# Preprotein translocase subunit SecB and a 64-residue minibinder

The target is preprotein translocase subunit SecB, from bacteria.

Target sequence: MMEKADTVTVGIRYEGFKFLRFSFVETDDIGKDALSVQLTVDINDSGPVREGQSNIVVKVNVVITTSTEEIVANVEAASVFGLDGIPSDKVHDNGGVKYPESLLTTLVSLAISTTRGAILAKGAGSFLEKMPLPIVNPKGFVPANDKQSSEEQGLTTE

Starting design: NALMEVEVTRRPGYLRIEITTYYMPPEEEEEMLERLERRRRERGPNMRIFYVDENGDVYLVEAQ

Modelled complex:
């Protein structure tokens, strides 16, 4: 009985979290009208890896702006993940190897969830306690290698 | 009610996802949508716009 040879199993370890910026202006009128929340997620290759391992840093930035274009919060956090079990043919210089979509989706989801929780904890007692990040399904935003992403528009916002 | 703009940039070893959610009263939605559509024309097809209704259902706003 033949197993699927292309299956990739990657161990993900959450290795660290750090706020790079955490600033806000206390205000009482959050949750009213005309508010914007900008969520930015960045993944860059973190450099050389040891045999069978790599580290990936996922940065999450949250900027909250009022209707008068006043920035009331600017938070940036870095999540560091250790990856085990990446096949050697997937661990090359950045010019020829892509991370699998499912891995990127998982890392983005974990980084956003961790950052959301960290903001609630660090911002306890401020308006940040009442201002959760939007829940997004990153599968709908991380491009697939083909043309199927637009057909999965099942985003839930809470 | 909300409008959401999404822009994704991907290349080998790099991914950037930018999601901006605008919360506004219903009477302001048409003006915000027009503003976002102008921005999409400036930035090109990499920018997508979504509408989120009162039930949380998400709809893609088609590009022109």
């Amino acid at each position: 009985m033949m197993e699927k040879a292309d299956t990739v199993t990657v161990g993900i370890r959450y290795e660290g979290f750090k706020f790079l910026r955490f600033s806000f202006v206390e205000t009482d009128d959050i949750g009213k009208d005309a508010l914007s929340v900008q969520l930015t997620v960045d993944i860059n290759d973190s450099g050389p890896v040891r045999e069978g391992q790599s580290n990936i840093v996922v940065k999450v930035n949250v900027v909250i702006t009022t209707s008068t274009e006043e920035i009331v919060a600017n938070v940036e956090a870095a999540s560091v993940f250790g990856l085990d079990g990446i096949p050697s043919d997937k661990v090359h210089d950045n010019g020829g190897v892509k991370y699998p979509e499912s891995l990127l989706t998982t890392l983005v989801s974990l980084a956003i969830s961790t950052t959301r929780g960290a903001i609630l904890a660090k911002g306890a007692g401020s308006f940040l306690e009442k201002m959760p990040l939007p829940i997004v399904n990153p599968k709908g935003f991380v491009p697939a290698n083909d043309k199927q992403s637009s057909e999965e528009q099942g985003l839930t916002t809470e | 009610n909300a409008l959401m703009e999404v822009e994704v940039t991907r290349r080998p070893g790099y991914l950037r996802i930018e999601i901006t959610t605008y919360y506004m009263p219903p009477e302001e939605e048409e003006e915000m949508l027009e503003r976002l559509e102008r921005r999409r024309r400036e930035r090109g097809p990499n920018m997508r716009i979504f509408y989120v209704d009162e039930n949380g259902d998400v709809y893609l706003v088609e590009a022109q």

Every structure and every binding outcome below is computed; none has been measured.

## Strand 2 beside target residues 35–44

Problem 1. The starting design is the first running best. Take T20L + Y23N + V58S. On the binder's strand 2, Thr20 packs against the target's Gln38, while Tyr23 packs on Leu35 and Val37 and pairs with Leu35 through its backbone. Val58, on strand 4, has no steady contact. Is the variant expected to keep, gain or lose binding?

Solution. It is likely to lose binding, by a large margin, so the starting design stays the running best. The model gives no trustworthy placement for the new side chains, so contacts cannot explain the result. One possible factor is that asparagine lacks tyrosine's large aromatic ring.

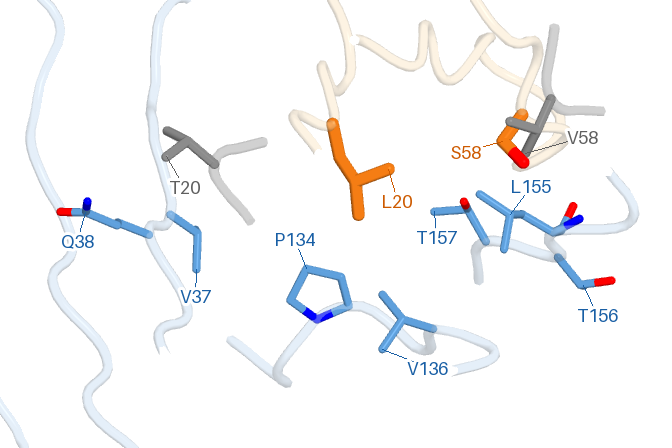
T20L and V58S laid onto the earlier design's pose, with old side chains gray, new ones orange and target residues including Val37, Gln38 and Pro134 blue. In every panel, a dashed line is a polar contact in that particular model; the text counts only contacts that most of the models share.

Problem 2. Now introduce R16I + V52F into the running best. Arg16, on strand 2, packs on the target's Thr40 and Asp42 and forms a salt bridge with Asp42. Val52, on strand 3, touches nothing steadily. What happens to binding?

Solution. Predicted binding decreases greatly, and the running best is unchanged. Ile16 still packs on Asp42 but, being uncharged, cannot keep the salt bridge, which may be part of the cost. Nearby, Tyr14 loses Asn44 while Leu15 gains Pro143. Phe52 makes no steady contact.

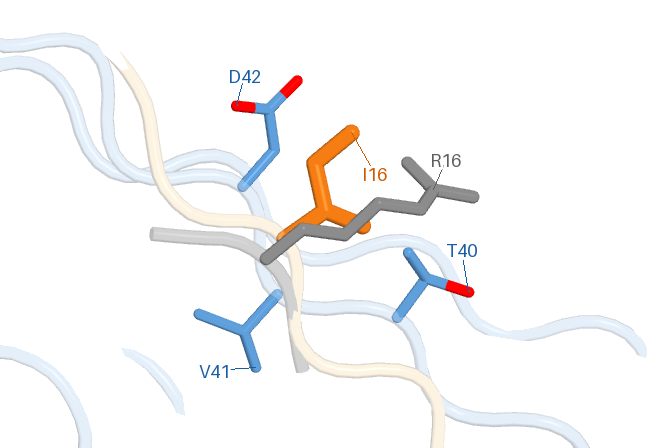
Close-up of R16I beside the target's Thr40, Val41 and Asp42.

Problem 3. Consider Y14E + I17P + R35P. Tyr14 packs on the target's Asn44. Ile17, further along strand 2, packs on Val108 and shares a backbone hydrogen bond with Val41. Arg35, in helix 1, has no steady contact. Would this variant beat the running best?

Solution. Probably not; it is predicted to fall far short, and the running best stays. No reliable pose shows where the new residues go. Proline has no backbone N-H to offer a hydrogen bond, so I17P plausibly disturbs the strand pairing, though the three changes are not separated.

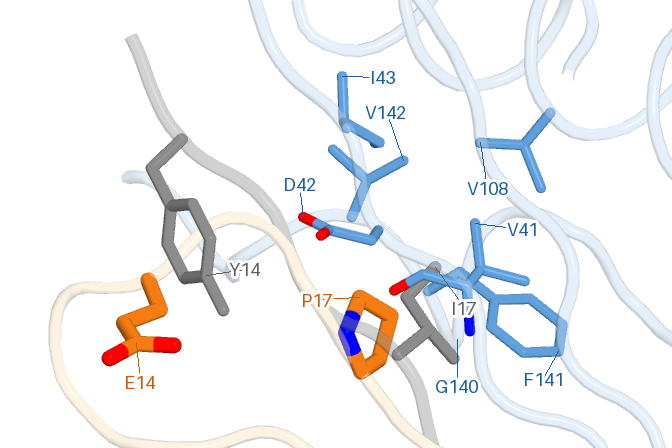
Close-up of I17P and Y14E near target residues including Val41, Asp42 and Val108.

## Strand 1 at Arg10, and across strand 2

Problem 4. The design is R10K + Y23Q. Arg10, on strand 1, uses its side chain to hydrogen-bond the backbone of the target's Tyr99. Tyr23 pairs with Leu35 and packs on Leu35 and Val37. Does the binder attach better than before?

Solution. No, it is predicted to attach much less well, and the running best stands. Lys10 packs on Pro143 instead of holding Tyr99. Gln23 only grazes Ala34 and Leu35, and its backbone pairing is gone. Glutamine's smaller, polar side chain probably covers Leu35 less well than an aromatic ring.

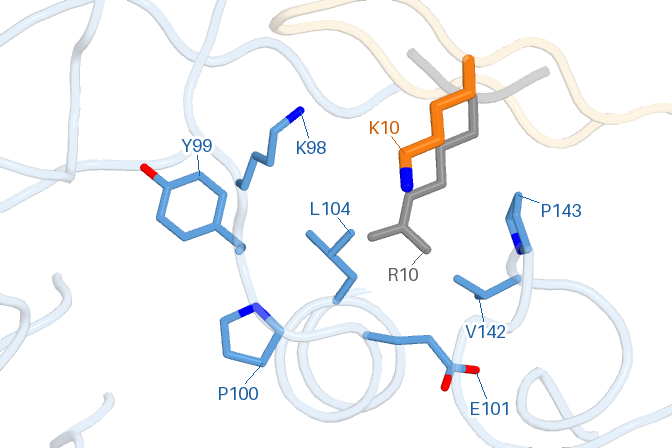
Close-up of R10K near target residues including Tyr99, Glu101 and Pro143.

Problem 5. Try R16F + Y22E + R35Y. Arg16 holds the target's Asp42 by a salt bridge and also packs on Thr40. Tyr22, near the end of strand 2, packs on Ser36. Arg35 lies in helix 1 without steady contact. Is binding likely to be kept, gained or lost?

Solution. It is likely to be lost, and heavily, according to the prediction; the running best remains. The modelled pose is too uncertain to read contacts from. Phenylalanine cannot supply arginine's positive charge opposite Asp42, a possible contributor among three changes.

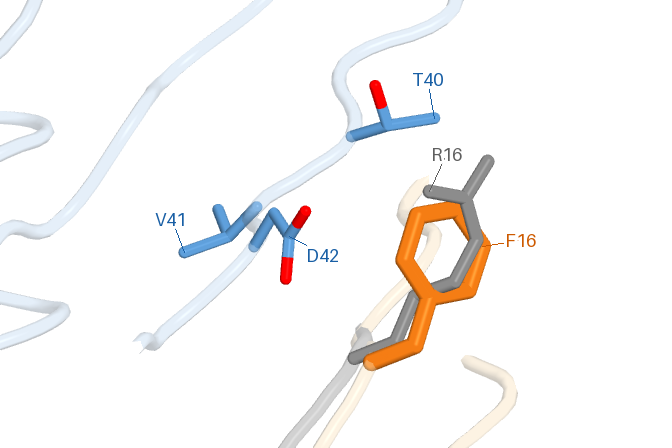
Close-up of R16F beside the target's Thr40, Val41 and Asp42.

Problem 6. Introduce R16V + E18M. Arg16 has the contacts just described. Glu18, two residues along strand 2, lightly brushes the target's Gln38, Leu39 and Thr40. What happens to binding?

Solution. Predicted binding stays about put, so the running best is kept. Val16 only skims Thr40, Val41 and Asp42, without the salt bridge. Met18, however, packs on Gln38, and Arg10 gains a salt bridge with Asp45, although it also nears the like-charged Lys98. These gains may offset the loss at 16.

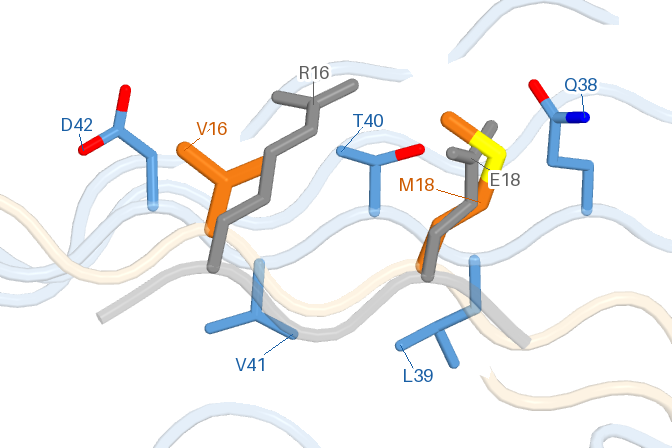
Close-up of R16V and E18M near target residues including Gln38, Thr40 and Asp42.

Problem 7. Suppose R10W + T21K + Y23W is built. Arg10 hydrogen-bonds the backbone of the target's Tyr99, Thr21 pairs with Val37 through its backbone, and Tyr23 pairs with Leu35 while packing on Leu35 and Val37. Would it beat the running best?

Solution. Probably not; the prediction puts it far behind, and the running best holds its place. The contacts do not explain why. Trp10 gives up Tyr99 but packs on Glu101, Leu104 and Val142, while Lys21 and Trp23 keep the contacts of the residues they replace.

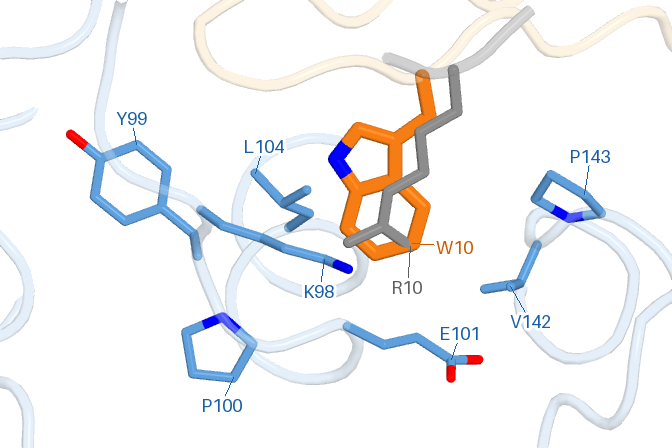
Close-up of R10W near target residues including Tyr99, Glu101, Leu104 and Val142.

## The middle of strand 2 and its neighbours

Problem 8. The design is Y14F + E18Q. Tyr14 packs on the target's Asn44, at the start of strand 2. Glu18 brushes Gln38, Leu39 and Thr40. Does the binder attach better than before?

Solution. Yes, it is predicted to attach better, and this variant becomes the running best. Phe14 packs on Asp42 as well as Asn44. Gln18 packs on Gln38 and hydrogen-bonds Thr40. Thr20 also gains a hydrogen bond to Gln38, and Tyr23 reaches Pro132. An uncharged polar side chain may suit position 18 better than glutamate, but the two changes are not separated.

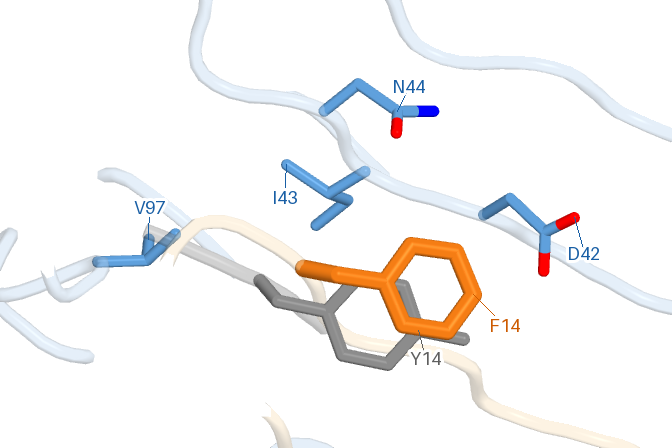
Close-up of Y14F near the target's Asp42, Ile43, Asn44 and Val97.

Problem 9. To that design add V6M + Q18R + I19M. Val6, on strand 1, packs on the target's Phe141. Gln18 has the Gln38 and Thr40 contacts just gained. Ile19 pairs with Leu39 and packs on Leu39, Val136 and Phe141. Is binding expected to be kept, gained or lost?

Solution. It is likely to be kept at about the same level, so the running best does not change. Arg18 preserves both contacts of Gln18, as its long polar side chain allows. Met6 shifts to Gly140, and Met19 keeps its backbone pairing but loses its steady packing.

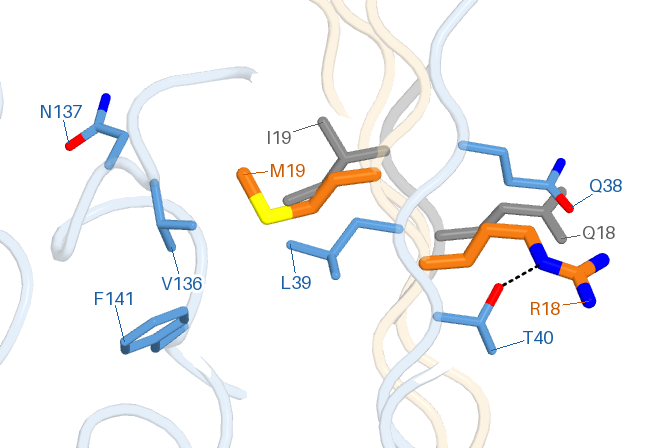
Close-up of I19M and Q18R near target residues including Gln38, Thr40, Val136 and Phe141.

Problem 10. Introduce M4A + L15K. Met4, on strand 1, barely reaches the target's Phe141. Leu15, on strand 2, pairs with Ile43 and packs on Ile43 and Pro143. What happens to binding?

Solution. Binding is predicted to stay roughly level, and the running best is retained. Lys15 keeps Ile43 and adds a salt bridge with Glu101, as opposite charges permit, but loses Pro143. Ala4 touches nothing steadily. The pose also shifts: Arg10 gains a salt bridge with Asp45, Phe14 gains a backbone hydrogen bond to it, and Arg16 stops packing on Asp42.

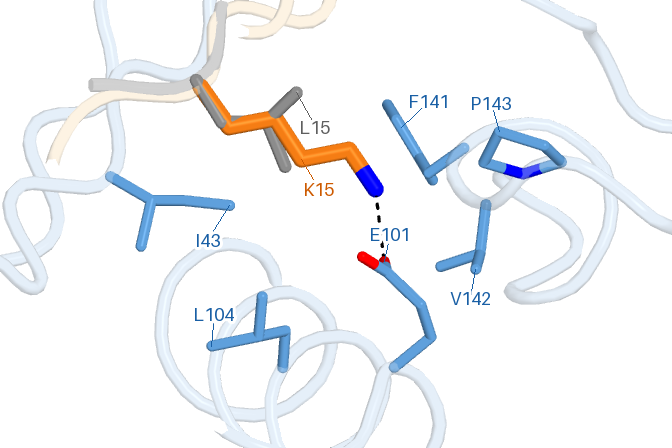
Close-up of L15K near target residues including Ile43, Glu101 and Pro143.

Problem 11. Consider Q18W + Y22F. Gln18 packs on the target's Gln38 and hydrogen-bonds Thr40; Tyr22 packs on Ser36. Would this variant outdo the running best?

Solution. Most likely not; it is predicted to be far weaker, and the running best stays. Trp18 packs on Gln38 and Thr40 but loses the hydrogen bond, and Thr20 loses its own to Gln38. Those lost polar contacts may contribute. Phe22 still packs on Ser36.

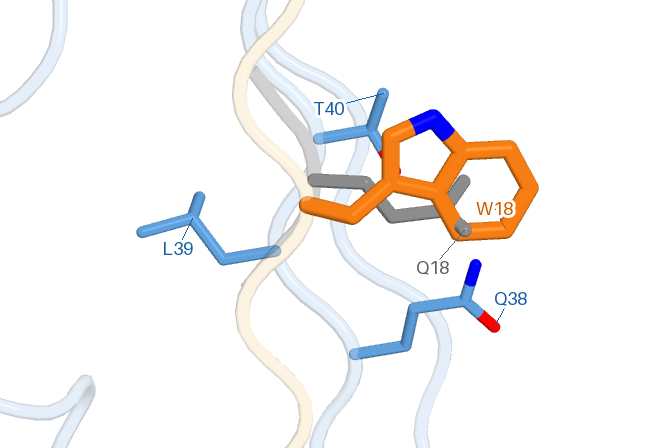
Close-up of Q18W beside the target's Gln38, Leu39 and Thr40.

Problem 12. The design is R10D + T20L. In the running best, Arg10 just grazes the target's Pro143 and Asn145, while Thr20 packs on Gln38 and hydrogen-bonds it. Does the binder hold the target better than before?

Solution. No, it is predicted to hold it less well, and the running best is not replaced. Leu20 still packs on Gln38, but its nonpolar side chain cannot hydrogen-bond, a likely part of the cost. Gln18 moves its packing from Gln38 to Thr40 and loses its hydrogen bond there. Asp10 packs on Pro143.

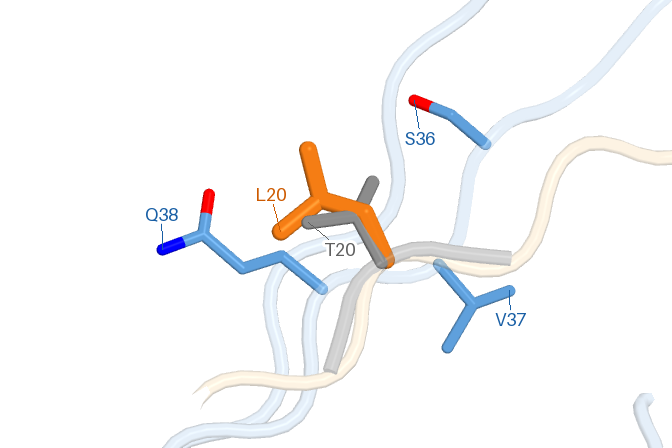
Close-up of T20L beside the target's Ser36, Val37 and Gln38.

## From strand 2 to the Gly13 loop and strand 4

Problem 13. Take L15F + I17L + Q18R. Leu15 pairs with the target's Ile43 and packs on Ile43 and Pro143. Ile17 pairs with Val41 and packs on Val142. Gln18 packs on Gln38 and hydrogen-bonds Thr40. Is the variant expected to keep, gain or lose binding?

Solution. It is likely to gain binding, and it becomes the running best. The contacts do not show why: the backbone pairings and both contacts at 18 persist, yet Phe15 drops Pro143, Leu17 drops Val142 and Arg16 no longer packs on Asp42. The gain belongs to the three changes together.

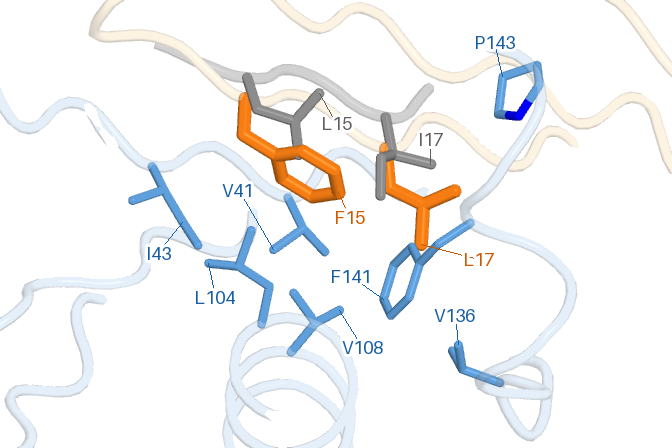
Close-up of L15F and I17L near target residues including Val41, Ile43, Val108 and Pro143.

Problem 14. Introduce R11E + Y23F into the new running best. Arg11, on strand 1, has no steady contact. Tyr23 pairs with the target's Leu35 and packs on it. What happens to binding?

Solution. Predicted binding stays about the same, so the running best carries on. Phe23 keeps both contacts, which suggests that the hydroxyl of tyrosine matters little here. Glu11 remains without contact. The pose shifts, bringing Met4 and Val6 onto Pro143 and Phe15 onto Val108.

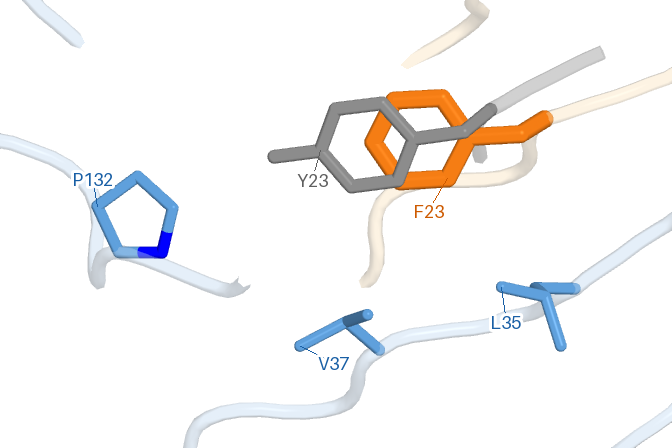
Close-up of Y23F beside the target's Leu35, Val37 and Pro132.

Problem 15. Suppose G13V + G56H is built. Gly13, in the loop before strand 2, pairs backbone to backbone with the target's Asp45. Gly56, on strand 4, has no steady contact. Would it beat the running best?

Solution. Probably not; it is predicted to fall far short, leaving the running best in place. Val13 packs on Gly95 but loses the Asp45 pairing, perhaps because its side chain needs room that glycine does not. Arg10 gains a hydrogen bond to the backbone of Tyr99. His56 makes no steady contact.

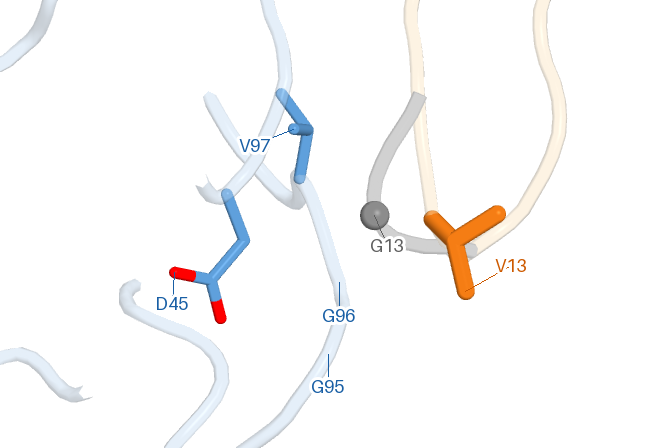
Close-up of G13V beside the target's Asp45, Gly95, Gly96 and Val97.

Problem 16. The design is I19E + F50V + D57S. Ile19 pairs with the target's Leu39 and packs on Val136. Phe50, on strand 3, and Asp57, on strand 4, have no steady contact. Does the binder attach better than before?

Solution. No, it is predicted to attach less well, and the running best stays. Glu19 keeps the pairing and packs on Leu39 and Val136, but a negative charge probably sits poorly beside those nonpolar side chains. Val50 and Ser57 still touch nothing steadily.

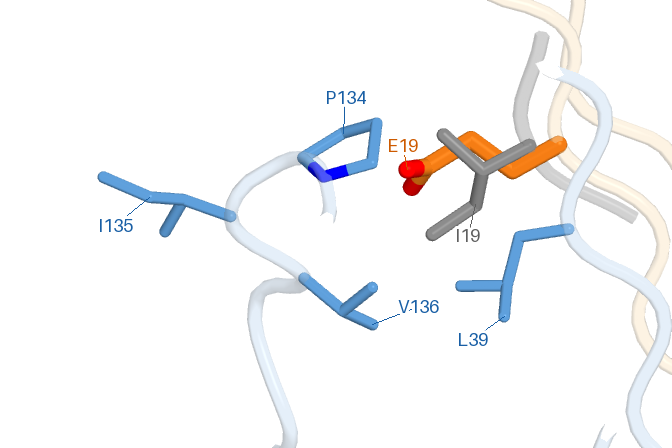
Close-up of I19E beside the target's Leu39, Pro134, Ile135 and Val136.

## The whole interface

The overall best is the L15F + I17L + Q18R variant from Problem 13, which also carries Y14F. It is predicted to bind better than the starting design, with a confidently modelled interface.

Final design: NALMEVEVTRRPGFFRLRITTYYMPPEEEEEMLERLERRRRERGPNMRIFYVDENGDVYLVEAQ

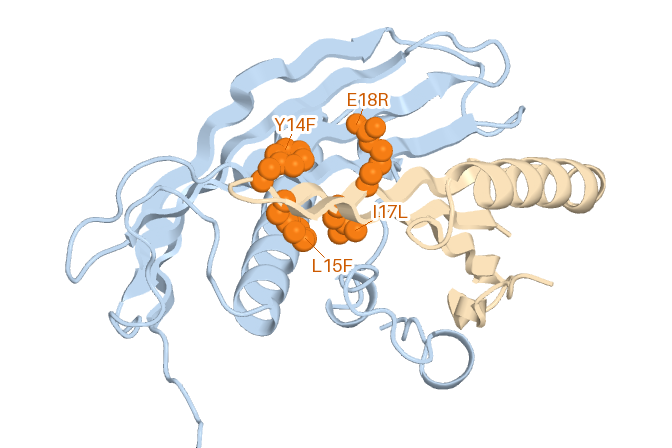
The whole final complex, with the target pale blue, the binder pale orange and the side chains that differ from the start shown as orange spheres.

What this target wants, as far as the predictions go, is a strand laid along its residues 35–45. Binder positions 13, 15, 17, 19, 21 and 23 carry that backbone pairing. The predictions favor keeping Gly13 and avoiding proline at 17, though each was tested only in company.

Between them, side chains meet a largely polar surface. Position 14 favors an aromatic ring near Asp42 and Asn44. Position 16 favors arginine, which reaches Asp42; isoleucine and phenylalanine came with large losses, but valine broke even beside E18M. Position 18 favors a long polar side chain, glutamine or arginine, over tryptophan. Position 20 favors threonine, which can hydrogen-bond Gln38; both variants with leucine fell behind. Position 22 is best left as tyrosine, since its replacements appeared only in much weaker variants.

Position 19 favors a nonpolar side chain: methionine held level, glutamate did not. Position 15 accepts phenylalanine, and lysine held level there. Position 23 favors tyrosine or phenylalanine; asparagine, glutamine and tryptophan all came with large losses. At position 10, arginine is the safest choice, as the lysine, tryptophan and aspartate variants all fell short. Most of these changes were made together, so each preference is a lead to test alone.